Side-chain preferences of a minibinder against a cyclin-D1-binding protein 1 homolog

The chemical problem at this site is a largely helical surface on which exposed leucine and tryptophan side chains lie among lysines, acidic residues and small polar groups. A binder must cover the nonpolar patches while accommodating the charges beside them. The target is the cyclin-D1-binding protein 1 homolog from Euacanthomorphacea, possibly a single domain of it, and the binder is a 92-residue minibinder. All structures and binding effects described here are computed, not observed.

Target sequence: MSADNRGGNVSVPFRNLLNSIQCVRDRVRDGESNESDGAFNLSNFWDTLNQAVKAVSQEATKLSLAFSKPPLPSQQDGEKLAESLLKSVLTLSTVYYWLPKSQGVSLRRQVRDATVEVLEGVTQLVEVILSSPLQSLSQEQLTSTGGVWSACDHFAQL

Starting binder sequence: NRFLREVRAYIREVEKRIKQGPSEEYLSDAILALFRKEGALERMLAEPGVRGEEEIRELLREIDRLEDIAAAMYRKKRIEAARRASGESSSN

The predicted pose of the binder on its target:
Amino acid sequence: MSADNRGGNVSVPFRNLLNSIQCVRDRVRDGESNESDGAFNLSNFWDTLNQAVKAVSQEATKLSLAFSKPPLPSQQDGEKLAESLLKSVLTLSTVYYWLPKSQGVSLRRQVRDATVEVLEGVTQLVEVILSSPLQSLSQEQLTSTGGVWSACDHFAQL
Amino acid sequence: NRFLREVRAYIREVEKRIKQGPSEEYLSDAILALFRKEGALERMLAEPGVRGEEEIRELLREIDRLEDIAAAMYRKKRIEAARRASGESSSN
């Protein structure tokens, strides 16, 4: 690593991002929800879930494109990409957390598993970027973006 | 503001071009340009005494909509390209 390469500064925010996503994934895997006494509307839940999933897909796409060819993101742009992706991931996990167990164990399990699949895809994408933070990604490395897209499409089948 | 006019002109250019069957390369370039303009507008909103706050927020909403559309189009092209490559390599 060299102090002369300003592009190398994206490694820190992306390491922090990776750690945060992994923490979120582990919490979702635990399968627990906070049973809220608040009103719950299943139609609003599906709308909100679909919007959250779409947001993750879009942020992952922007992140992948930013690293797909020179010039690579500045430190400031990298930090913005990391923050935006984390925010989308946190939103998705929060929507899952609010799905009460009263809606059915099978439904909760399906949404949990689909959410974990999305988080695993995002984890893989960030890991690919971290392995070569100073180089553009090849088309083969964009496969991790395809994993995010596929996971997000599985929500449409629920 | 001259920058705001330039952003609006770019937004209108993207709206026009995405209706004309844009290439994958154009879509990827447009997504990145929109992202950078979004960042610049957000930095303007953070400055004390900013003028044109309502217009800046309108432009941010327009950029968000275009990013959504362009990303979906880009994704569709990438999936179709991958399926074609897989179909060619899977003939056994």

The binder meets the target through its helices 2 and 3. Each candidate carries one mutation and is compared with the parent sequence, meaning the best design up to that point.

1. R78M removes the charge from a helix 3 residue that lies against target W149. The calculation disfavors this candidate. Methionine still meets W149 and also reaches target L142, so the added nonpolar contact may not make up for losing a cation beside the aromatic ring.

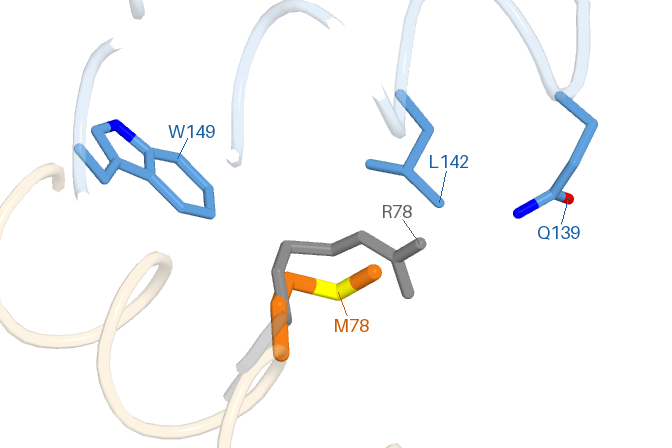
R78M with target Q139, L142 and W149; close-ups show the old side chain in gray, the new one in orange and target residues in blue. The close-ups each come from a single predicted structure, whose polar contacts are dashed; a bond that most other predictions lack is treated as absent in the text.

2. F35D puts an acid in helix 2, in place of a ring that touches target D77, K80 and L81. The calculation is indifferent, and the parent sequence stays. Aspartate forms salt bridges with target K62 and K80, while binder E42 loses its bridge to K80 and binder I79 leaves target W149. These gains and losses plausibly cancel.

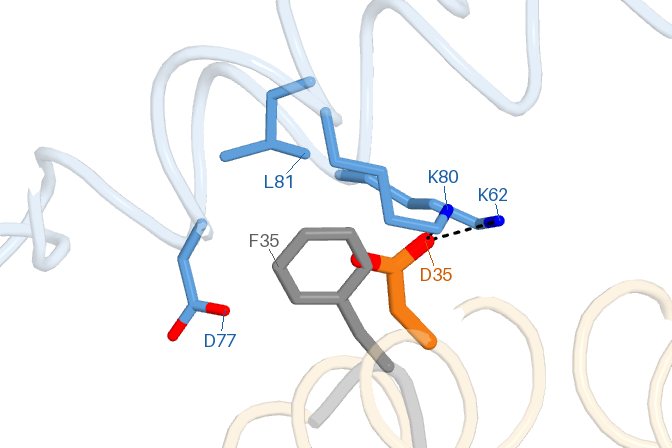
F35D with target K62, D77, K80 and L81.

3. R78L exchanges the arginine on target W149 for a branched hydrocarbon. It is strongly disfavored. Leucine also touches W149, so contact alone does not explain the result; it may lack the reach and flexibility that arginine and methionine share.

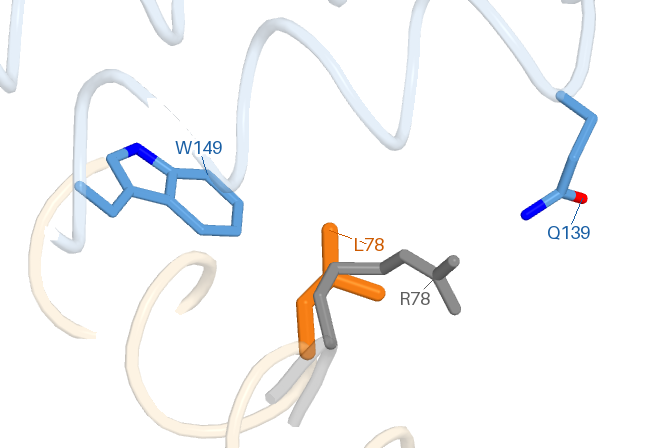
R78L with target Q139 and W149.

4. L32V shortens a helix 2 side chain that rests on target L65 and A66. The calculation favors it, and this candidate becomes the parent sequence. Valine keeps L65 and gives up A66. Elsewhere, binder R36 reaches target P71, binder R43 forms a salt bridge with target D77, and binder E67 lies closer along target K62. The smaller residue may let the helices settle into a better fit.

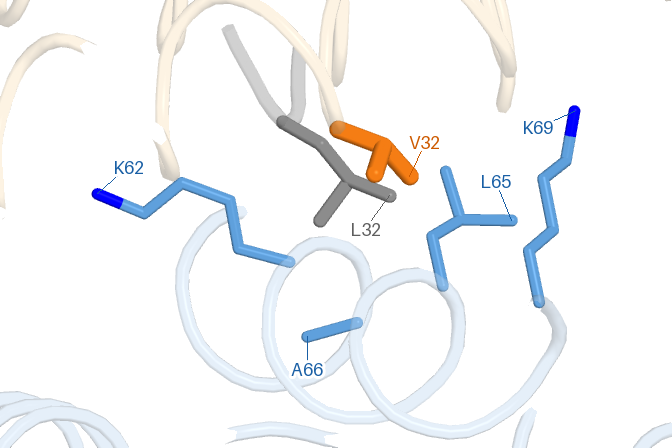
L32V with target K62, L65, A66 and K69.

5. V32D places a carboxylate where the new valine meets target L65. This mutation is heavily disfavored by the calculation. No reliable binding arrangement emerges, so new contacts cannot be assigned. A likely cause is the cost of stripping water from a charge pressed against leucine.

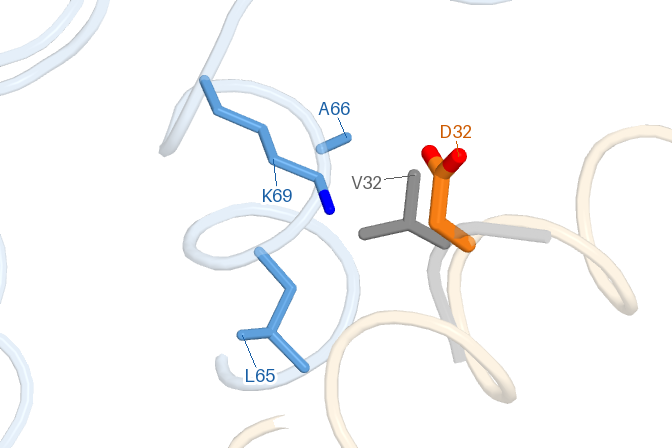
V32D with target L65, A66 and K69.

6. F35N substitutes a small amide for the ring, which in this parent sequence touches target A66, D77, K80 and L81. The candidate is disfavored. Asparagine only grazes L81. Binder D68 gains a salt bridge to target K62, but binder S28 loses a hydrogen bond to target K69 and binder R43 leaves target Q76. Asparagine seems to surrender nonpolar contact without the charge that compensates in aspartate.

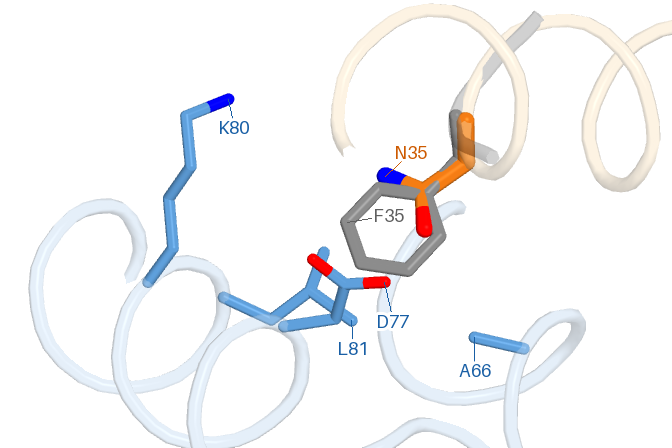
F35N with target A66, D77, K80 and L81.

7. R75E reverses the charge of a helix 3 residue that lies on target W149 and forms a salt bridge with target D153. The change is favored and joins L32V in the parent sequence. Glutamate hydrogen-bonds to target S57 and T61 and still touches W149, although binder A71 loses contact with T61. The two target hydroxyls are suitable donors for a carboxylate, and these bonds probably outweigh the lost ion pair.

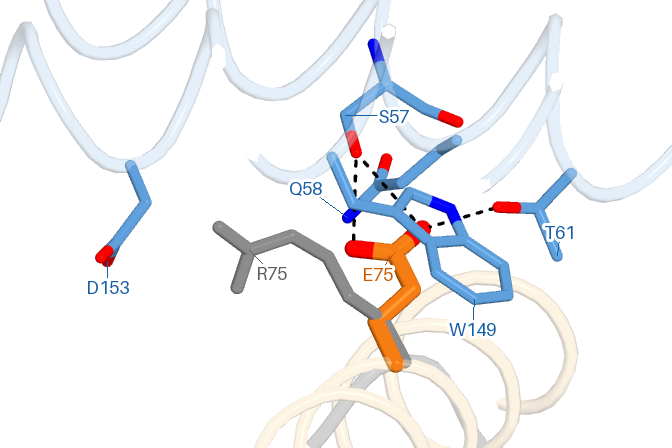
R75E with target S57, Q58, T61, W149 and D153.

8. Y74L replaces a helix 3 aromatic ring that spans target T61, L65 and W149. Here the calculation disfavors the mutation. Leucine misses W149 and only brushes T61 and L65. Binder S28 and V32 lose contacts with target K69, and binder E75 loses its hydrogen bond to T61. Binder D64 gains a bridge to target K62 and binder A71 regains T61, but leucine appears too small to fill the space between the target helices.

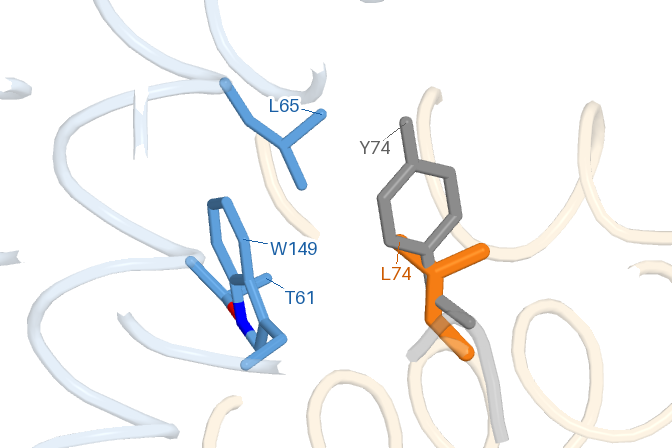
Y74L with target T61, L65 and W149.

9. R78M is tested again, now alongside L32V and R75E, with the arginine still against target W149. This time it is neither favored nor disfavored, and arginine is retained. Methionine touches W149 without reaching target L142. The contacts do not explain the difference from the first candidate, but the value of arginine seems to depend on the surrounding sequence.

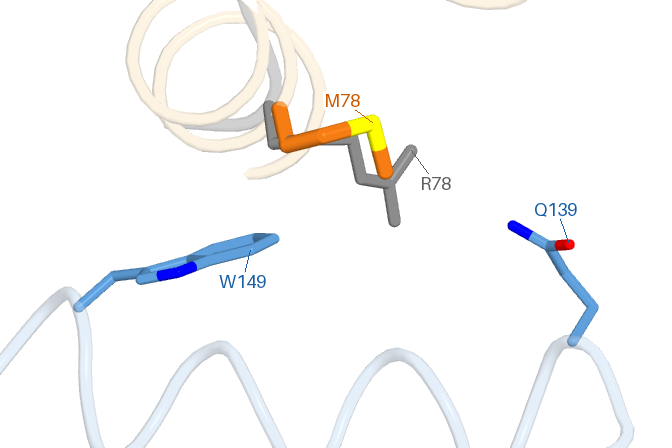
R78M with target Q139 and W149.

10. F35L swaps the ring that meets target D77, K80 and L81 for an aliphatic side chain. The calculation favors this candidate, which becomes the parent sequence. Leucine leaves those residues and lies against target K62, presumably along the hydrocarbon part of the lysine. That may be a better fit than the ring achieves, and it offers nonpolar contact that asparagine lacks and aspartate replaces with ion pairs.

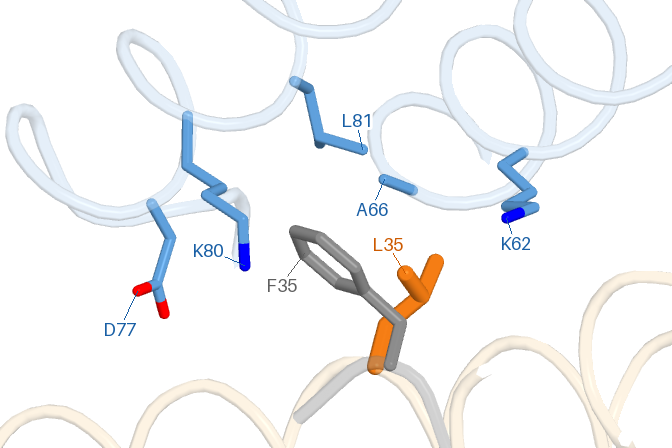
F35L with target K62, A66, D77, K80 and L81.

11. A72N adds an amide to helix 3, where alanine makes only glancing contact with target K54 and Q58. The computed outcome is essentially unchanged, so alanine stays. Asparagine hydrogen-bonds to K54, but an exposed bond of this kind probably offers little over a bond to water.

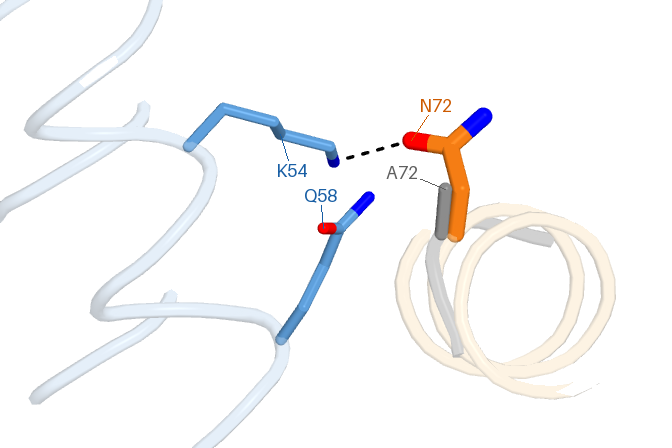
A72N with target K54 and Q58.

12. D64L turns a helix 3 acid that skims target K62 into a nonpolar residue. The calculation shows no preference, and the mutation is not kept. Leucine makes no persistent contact with the target, which suggests that this position is peripheral.

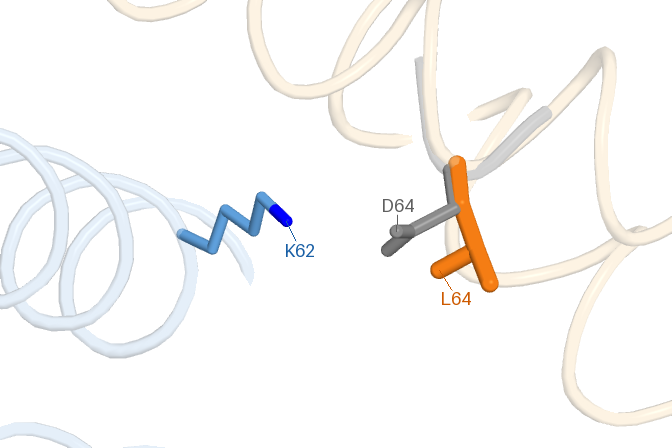
D64L with target K62.

13. D68S removes a helix 3 acid that forms a salt bridge with target K62, takes part in a backbone hydrogen bond with target Q58, and sits near the like charge of target E59. The effect is neutral, leaving the parent sequence as it is. Serine keeps only faint contact with Q58. Relief of the repulsion from E59 may offset the lost bonds.

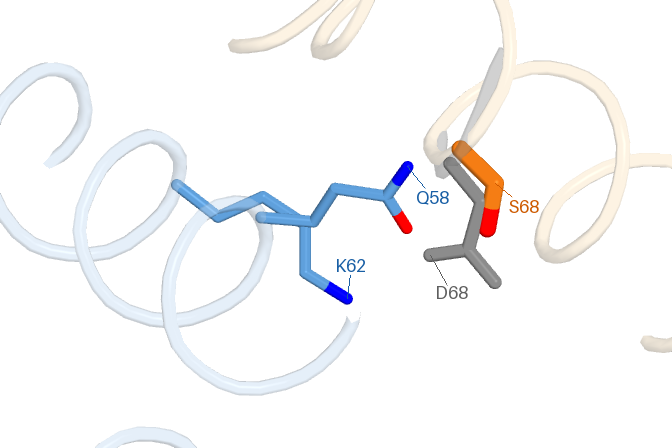
D68S with target Q58 and K62.

14. I79S puts a small polar residue in place of a helix 3 isoleucine that touches target W149. The candidate comes out level with the parent sequence and is not adopted. Serine just reaches target D153, and binder R83 loses its salt bridge to that residue. The lost contacts seem dispensable, perhaps because binder Y74, E75 and R78 still cover W149.

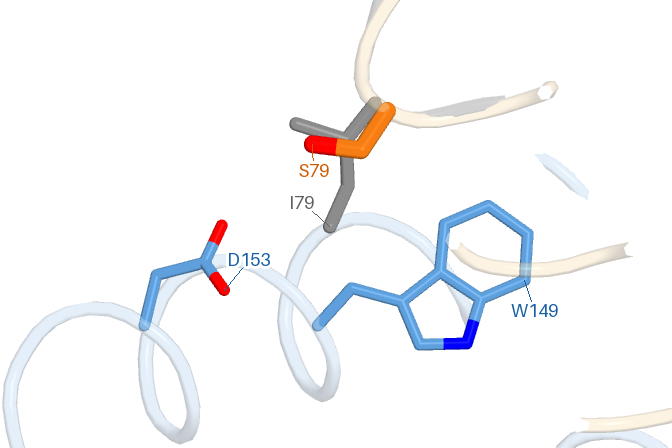
I79S with target W149 and D153.

15. I31N introduces an amide into helix 2, where isoleucine sits against target L65. It is strongly disfavored by the calculation. Asparagine still touches L65, but binder S28 leaves L65, binder V32 leaves target K69, and binder L35 leaves target K62. Binder E38 gains contact with target K80. A polar group facing leucine probably unsettles this whole stretch of the helix.

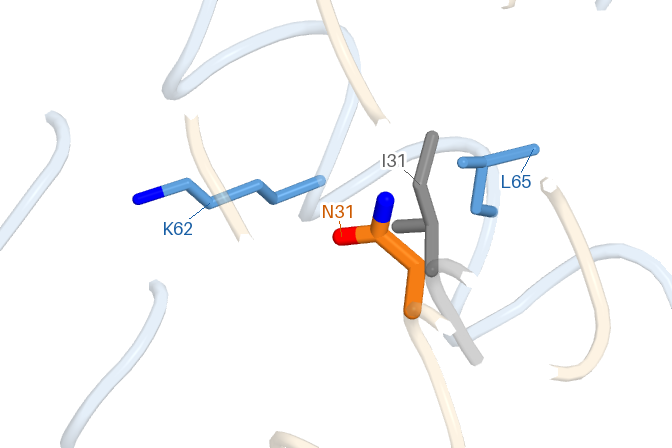
I31N with target K62 and L65.

The best design is the tenth candidate, which carries L32V, F35L and R75E. The calculation strongly favors it over the starting sequence and predicts its interface with confidence.

Final binder sequence: NRFLREVRAYIREVEKRIKQGPSEEYLSDAIVALLRKEGALERMLAEPGVRGEEEIRELLREIDRLEDIAAAMYEKKRIEAARRASGESSSN

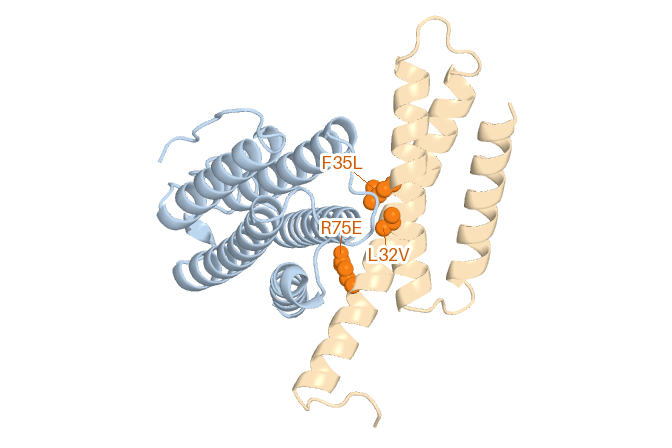
The whole final complex, with the target in pale blue, the binder in pale orange and the side chains that differ from the start as orange spheres.

The predictions favor a binder that covers target L65 and W149 with well-fitted side chains. In helix 2, this means a nonpolar residue such as isoleucine at position 31 and a compact valine at 32, both against L65, with leucine at 35 along target K62. In helix 3, they favor a large aromatic residue at 74 to span target T61, L65 and W149, and glutamate at 75 to accept hydrogen bonds from target S57 and T61. Position 78 suits a long, flexible side chain on W149, with arginine the most consistent choice.

Binder positions 64, 68, 72 and 79 tolerate the substitutions tested. In the final model, binder D29 pairs with target K69, binder E38 and E42 with target K80, binder R43 with target D77, and binder E67 with target K62, although none of these binder residues is tested individually. The predictions argue against polar or charged groups facing L65 at positions 31 and 32, asparagine at 35, and leucine at 74 or 78.